# Mutating a minibinder against Lysophospholipase L1

The target is Lysophospholipase L1, from unclassified Oscillospiraceae.

Target sequence: MCVSEKEIATYNALNRLSRRDSVVILGSTYFREMPVGELKQAFGILSDIYNRSLTDLSVFEAKDIAVDIVSEMSPRKLILQLGETDLRSGKHTVDEVIEEIDSIVRELHKTDKSVQIVLVSLNNIPDRAIEEDYNRKLEKLSRRCKALFADISSDEQDDKCHIQAFRMLRFFMSDDRLLQIL

Starting minibinder: GSEELRRAIRRFLREAKRSPERFVLDSHRVESDGRLYALILEYDSRERMLTIHLYDIDRRTLRFIIVAEGEDPIEAIYERFGFSGDIKLLR

All the structures and changes in binding described here are computer predictions, not laboratory measurements.

Step 1. The first mutation is His53Val, on the binder's third strand, where the histidine rests against Met168 and Phe171 of a target helix. The design ranks far lower than the start. Valine keeps Phe171 but misses Met168, and the whole binder shifts, pulling its Leu25 and Ile40 off Phe171. A short, branched side chain probably cannot fill the space that the histidine ring occupies.

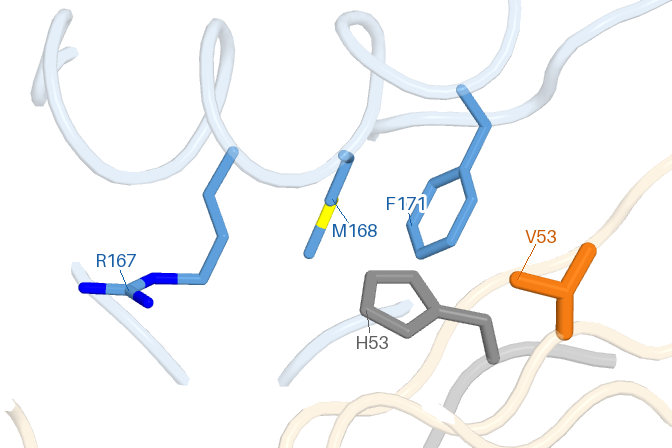
His53Val beside the target's Arg167, Met168 and Phe171, with the old side chain in gray, the new one in orange and target residues in blue. These views use one predicted model apiece and draw its polar contacts as dashes; the discussion ignores those that don't recur across predictions.

Step 2. Leu25Arg and Arg80Gln go in together. Leu25, on the binder's first strand, lies against the target's Phe171 and Leu178, while Arg80, on its second helix, just grazes the target's Asp155. This pair also ranks far lower. Arg25 forms a salt bridge with the target's Asp176, but gives up the hydrophobic contacts and sits near the like charge of Arg170. Gln80 makes no lasting contact. Putting a charge on a greasy patch is the likelier problem, though neither mutation is tested alone.

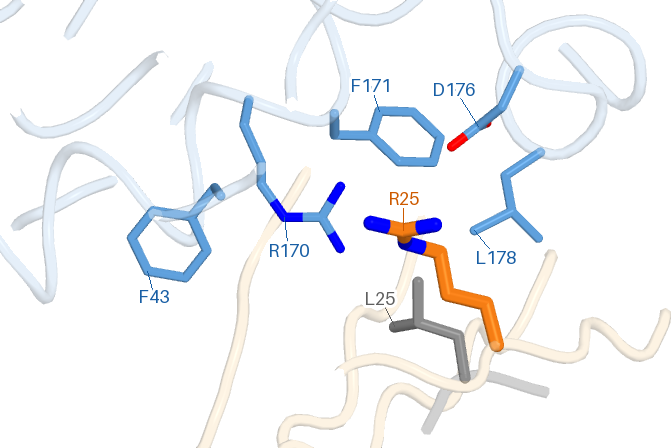
Leu25Arg among the target's Arg170, Phe171, Asp176 and Leu178.

Step 3. Next come His53Tyr and Leu62Asp. His53 touches the target's Met168 and Phe171. Leu62, on the binder's fourth strand, presses its side chain against Met168, Phe171 and Phe172, while its backbone hydrogen-bonds to the target's Phe149 and Asp151. The result ranks far lower, and the model cannot place the binder reliably. There are no new contacts to read, but burying an aspartate among hydrophobic residues should be costly, and the larger tyrosine may add crowding.

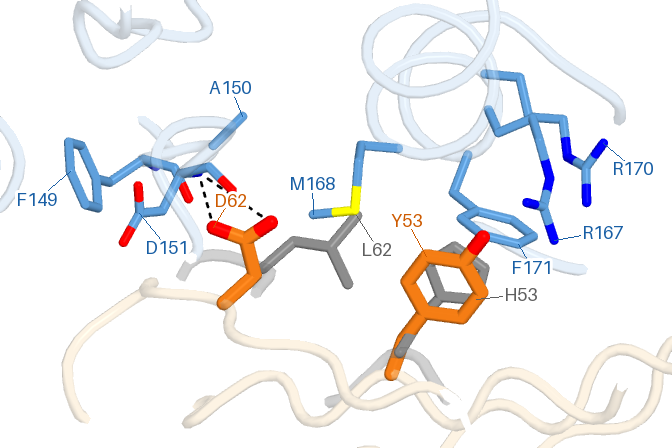
Leu62Asp and His53Tyr near the target's Phe149, Asp151, Met168 and Phe171.

Step 4. Phe23Glu replaces a first-strand ring that leans on the target's Phe43, and His53Leu replaces the histidine over Met168 and Phe171. Against the start, still the running best, the design ranks far lower. Glu23 forms salt bridges with the target's Arg170 and Arg177, and Leu53 keeps the histidine's partners. However, the binder's Tyr55 comes off the target's Leu148, and its Phe64 comes off Ile152. The new charge pairs may draw the binder out of its fit, or leucine may be the wrong shape for position 53.

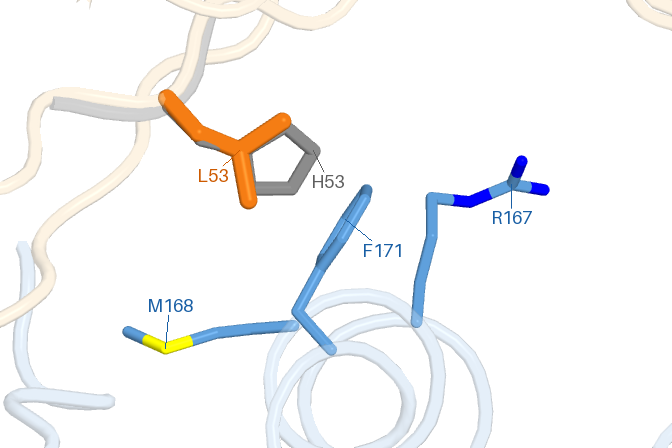
His53Leu next to the target's Arg167, Met168 and Phe171.

Step 5. This step combines Thr51Asp with His53Met. Both sit on the binder's third strand, the threonine against the target's Arg167 and the histidine against Met168 and Phe171. The design ranks lower, though the drop is smaller than the earlier ones. Asp51 pairs with Arg167 and Arg170, but the binder's Glu42 loses its own hold on Arg167, so the new acid may simply be competing with an existing one. Met53 reaches Phe171 without touching Met168.

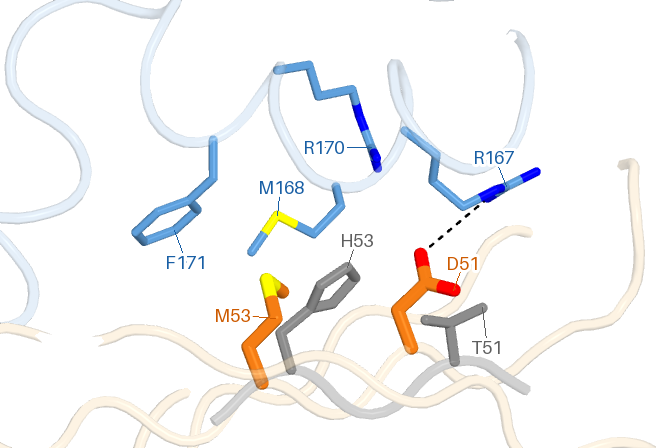
His53Met and Thr51Asp facing the target's Arg167, Met168, Arg170 and Phe171.

Step 6. Ile40Met changes a second-strand residue that touches the target's Phe171, and Leu62Phe changes the binder's contact with Met168, Phe171 and Phe172. Together they rank far lower, with no dependable binding arrangement in the prediction. Both new side chains are hydrophobic, so the trouble may be shape: a rigid ring at 62 could be hard to fit beside the target's own rings. The methionine's share is unknown.

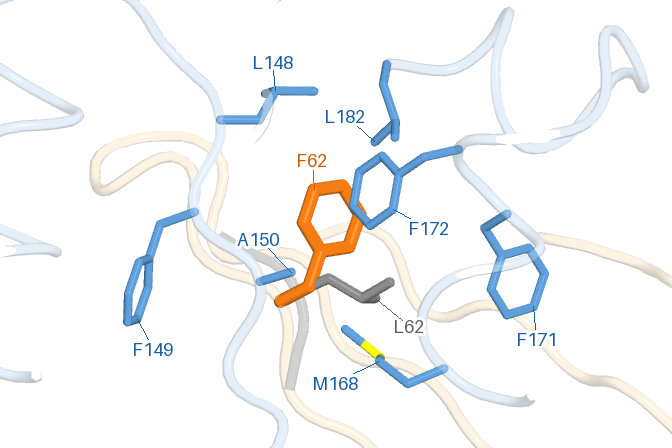
Leu62Phe among the target's Phe149, Met168, Phe171 and Phe172.

Step 7. Leu62Phe now comes with Ile40Val and Asp44Gly. In the running best, Leu62 and Ile40 both touch the target's Phe171, and Asp44, on the second strand, forms a salt bridge with Arg167. The combination ranks far lower. Val40 still reaches Phe171, but Gly44 has no side chain for the salt bridge. Phe62 keeps the backbone hydrogen bonds and touches Met168 and Phe172, yet misses Phe171. That fits the idea of an awkward ring, although losing Asp44 and putting a flexible glycine in a strand could also hurt.

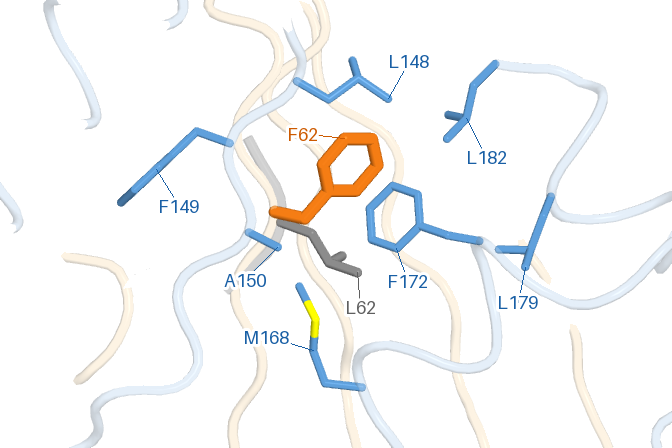
Leu62Phe with the target's Phe149, Met168 and Phe172.

Step 8. Phe23Ile, on its own, removes the binder ring that lies against the target's Phe43. The design ranks higher and becomes the running best. Ile23 only brushes Phe43, Arg167 and Arg170, so extra contact does not explain the gain. Isoleucine suits a beta strand, and its smaller size may let the rest of the binder settle more comfortably.

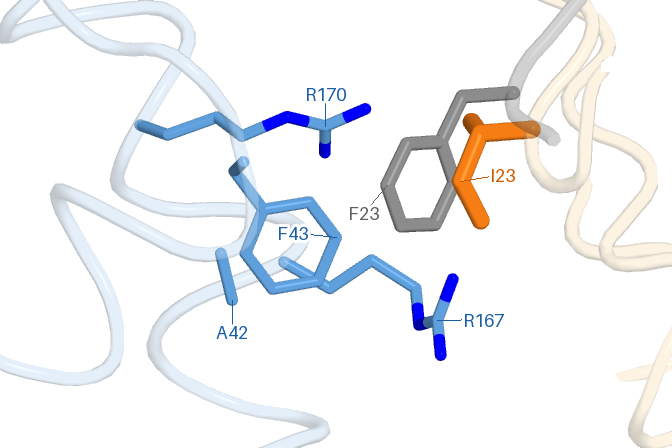
Phe23Ile near the target's Ala42, Phe43, Arg167 and Arg170.

Step 9. Ser45Arg, Thr61Ser and Leu62Met arrive together. Ser45 is in a binder loop with no regular target contact. Thr61, on the fourth strand, touches the target's Glu139 and Phe149, and Leu62 sits against Met168, Phe171 and Phe172. The design ranks higher, and all three are carried forward. Ser61 stays on Phe149 and adds a hydrogen bond to Glu139, Met62 keeps all of leucine's contacts, and Arg45 stays clear of the target. Elsewhere, the binder's Ile57 picks up the target's Leu182. The hydrogen bond and methionine's flexibility are both plausible contributors, but their effects cannot be separated.

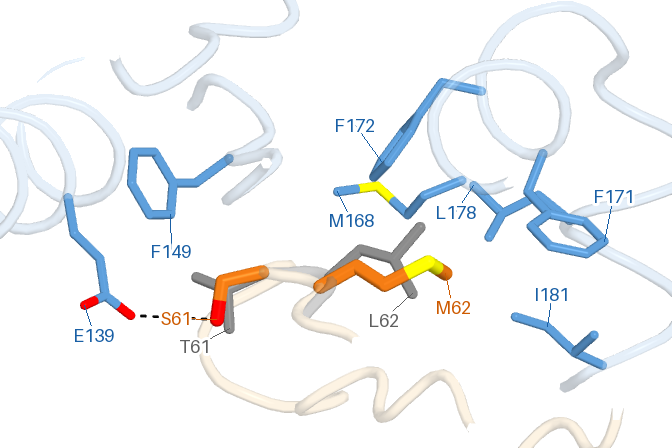
Leu62Met and Thr61Ser against the target's Glu139, Phe149, Met168, Phe171 and Phe172.

Step 10. Arg91Trp alters the binder's last residue, which has no persistent contact with the target in this comparison. The ranking is about the same, and the mutation is not kept. Tryptophan finds no steady partner either, while the target's Leu182 trades the binder's Ile57 for Ala38. A large hydrophobic side chain presumably adds little without a surface to settle on.

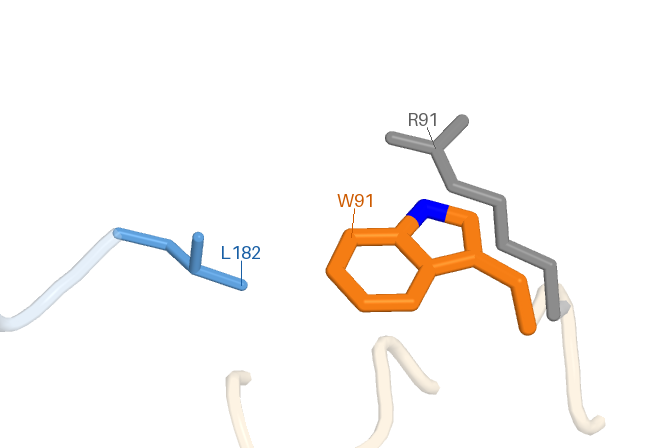
Arg91Trp and the target's Leu182.

Step 11. The mutations here are Glu42Asp, Ser61Trp and Ile66His. On the binder's second strand, Glu42 forms salt bridges with the target's Arg167 and Arg170. On the fourth, Ser61 hydrogen-bonds to Glu139 and Ile66 touches Gln164. The design ranks far lower. Asp42 keeps the salt bridges and His66 adds a hydrogen bond to Gln164, but Trp61 lies on Glu139 and Phe149 without serine's hydrogen bond. The binder's Asp44 and Met49 also stop packing against Arg167. Tryptophan's bulk or aspartate's shorter reach may disturb the fit.

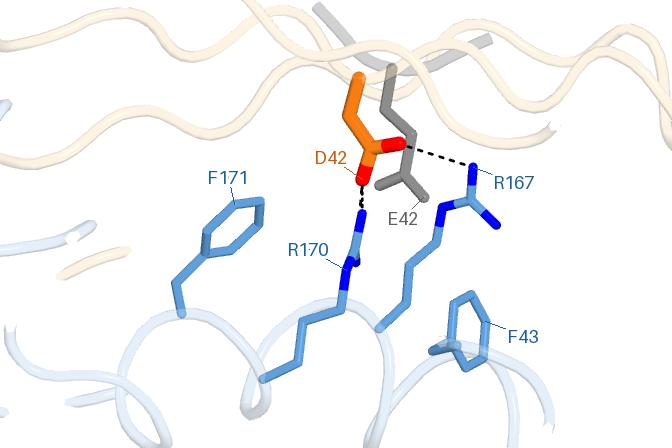
Glu42Asp beside the target's Phe43, Arg167, Arg170 and Phe171.

Step 12. Thr51Val is paired with Ala68Lys. In the running best, the binder's Thr51 only skims the target's Gln164 and Arg167, and Ala68 sits in a loop with no firm contact. This design ranks higher and takes over as the running best. Val51 rests against Arg167, and the binder's Glu42 packs there again, although its Met49 moves off. Lys68 finds no lasting partner. Valine is close to threonine in shape but has no hydroxyl, so it may better suit the hydrocarbon stem of the arginine. An indirect contribution from the lysine remains possible.

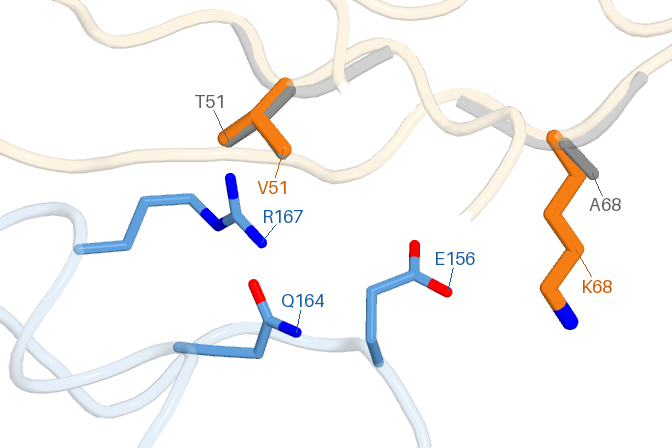
Thr51Val and Ala68Lys with the target's Glu156, Gln164 and Arg167.

Step 13. Met62His and Arg63Gln change neighbors on the binder's fourth strand. Met62 lies against the target's Met168, Phe171 and Phe172, and Arg63 against Asp151. The pair ranks far lower, and the prediction no longer settles on a trustworthy complex. Histidine would bring a polar ring into a hydrophobic site, and glutamine would remove a positive charge beside an aspartate. Either could be responsible.

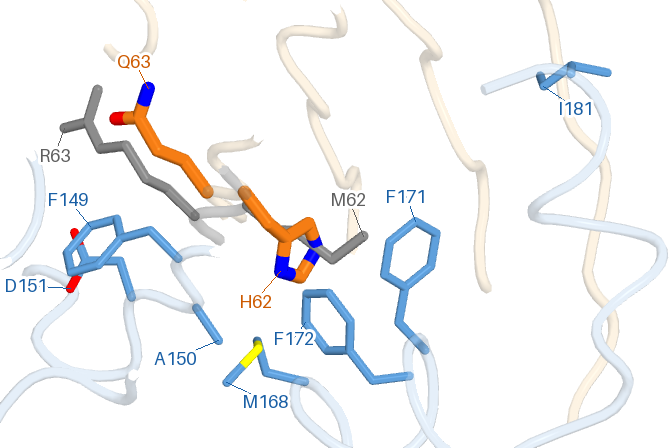
Met62His and Arg63Gln near the target's Phe149, Asp151, Met168, Phe171 and Phe172.

Step 14. Ile23Phe, Val51Thr and Met62Leu return three binder positions to their starting residues. Ile23 is in light contact with the target's Phe43, Arg167 and Arg170, Val51 rests on Arg167, and Met62 meets Met168, Phe171 and Phe172. The design ranks far lower. Phe23 goes back onto Phe43, Thr51 loosens from Arg167, and Leu62 has the same partners as methionine. These modest contact changes hardly explain so large a drop. Still, Ile23, Val51 and Met62 evidently matter as a group, since Arg45, Ser61 and Lys68 cannot hold the ranking without them.

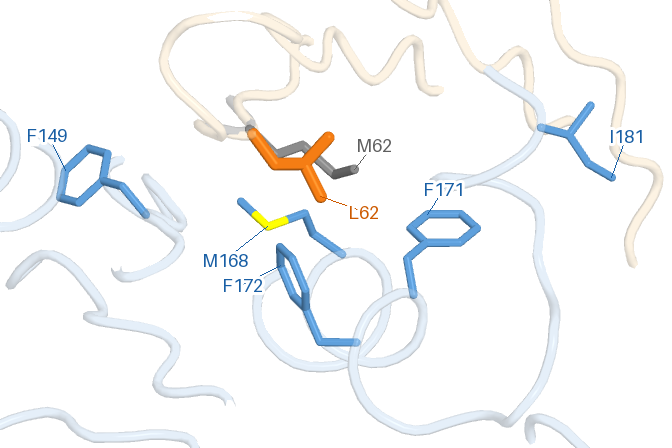
Met62Leu among the target's Phe149, Met168, Phe171 and Phe172.

Step 15. Met62His appears again, this time with Ala38Met and Asp44Glu. On the binder's second strand, Ala38 touches the target's Ile181, and Asp44 both packs against Arg167 and forms a salt bridge with it. Met62 covers Met168, Phe171 and Phe172. The result ranks far lower. Met38 still touches Ile181, and Glu44 keeps the salt bridge but not the packing. His62 retains the backbone hydrogen bonds yet misses Phe171, just as phenylalanine does in step 7. The repeated pattern suggests that rings fit poorly here, though other mutations accompany them every time.

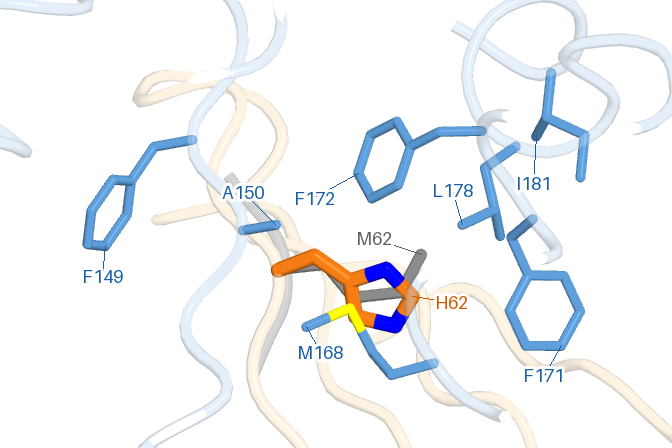
Met62His with the target's Phe149, Met168, Phe171 and Phe172.

Step 16. Ile57Leu swaps a binder loop residue that touches the target's Leu182 for its isomer. The design ranks level with the running best, which stays in place. Leu57 has no steady hold on the target, so this contact with the very end of the target chain probably contributes little.

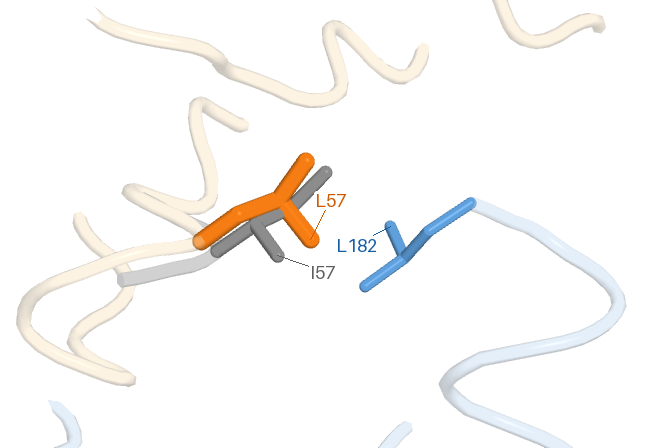
Ile57Leu near the target's Leu182.

Step 17. Glu47Asp shortens an acidic side chain in a binder loop, where the glutamate only just reaches the target's Arg167. The ranking is essentially unchanged, and the mutation is dropped. Asp47 does form a salt bridge with Arg167, but that arginine already pairs with the binder's Glu42 and Asp44, so another acid may have little to add.

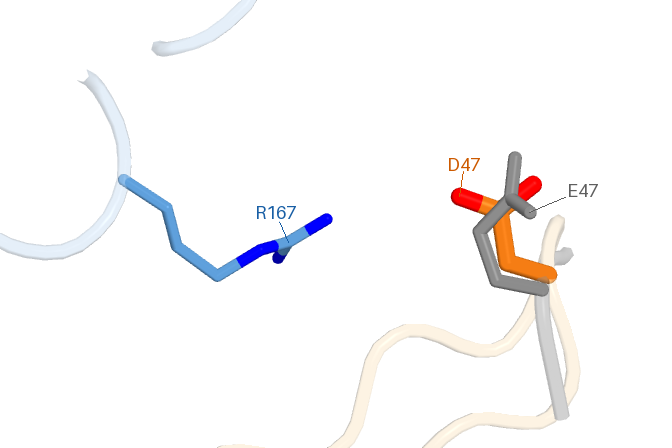
Glu47Asp and the target's Arg167.

The best design overall is the one from step 12, carrying Phe23Ile, Ser45Arg, Thr51Val, Thr61Ser, Leu62Met and Ala68Lys. It ranks far higher than the start, and its interface is predicted with confidence.

Final minibinder: GSEELRRAIRRFLREAKRSPERIVLDSHRVESDGRLYALILEYDRRERMLVIHLYDIDRRSMRFIIVKEGEDPIEAIYERFGFSGDIKLLR

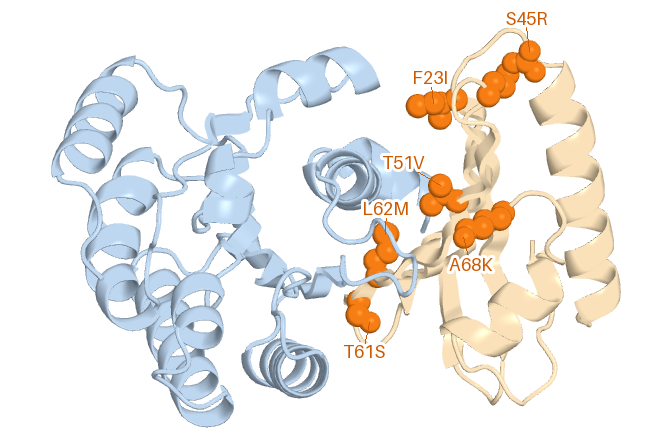
The final complex, with the target in pale blue, the binder in pale orange and the side chains that differ from the start as orange spheres.

So what does this target want? The predictions favor a binder that lays a strand along the target's Phe149 and Asp151, joined by backbone hydrogen bonds, and covers the hydrophobic patch of Met168, Phe171 and Phe172. Binder position 62 does both jobs and appears to need a hydrophobic side chain without a ring: methionine in the best design, with leucine also making the contacts. His53 sits over the same patch, and every design that replaces it ranks lower, although only valine is tested alone. Leu25, Ile40 and Phe64 complete the hydrophobic cover.

Around that core, the predictions favor acids at binder positions 42 and 44 facing the target's Arg167, with Glu42 also reaching Arg170. They also favor isoleucine over phenylalanine at 23. The best design has a small hydrophobic valine at 51 against Arg167 and a serine at 61 that hydrogen-bonds to Glu139, though neither is tested separately.

The predictions argue against charges on the hydrophobic patch, rings at 62 and probably bulk at 61. They also give no reason to chase extra salt bridges, since those introduced at binder positions 23, 25, 47 and 51 all come in designs that rank no higher. Changes at loop positions 47, 57 and 91 make little difference to predicted binding, while a close fit around the target's Arg167, Met168 and Phe171 appears to matter most.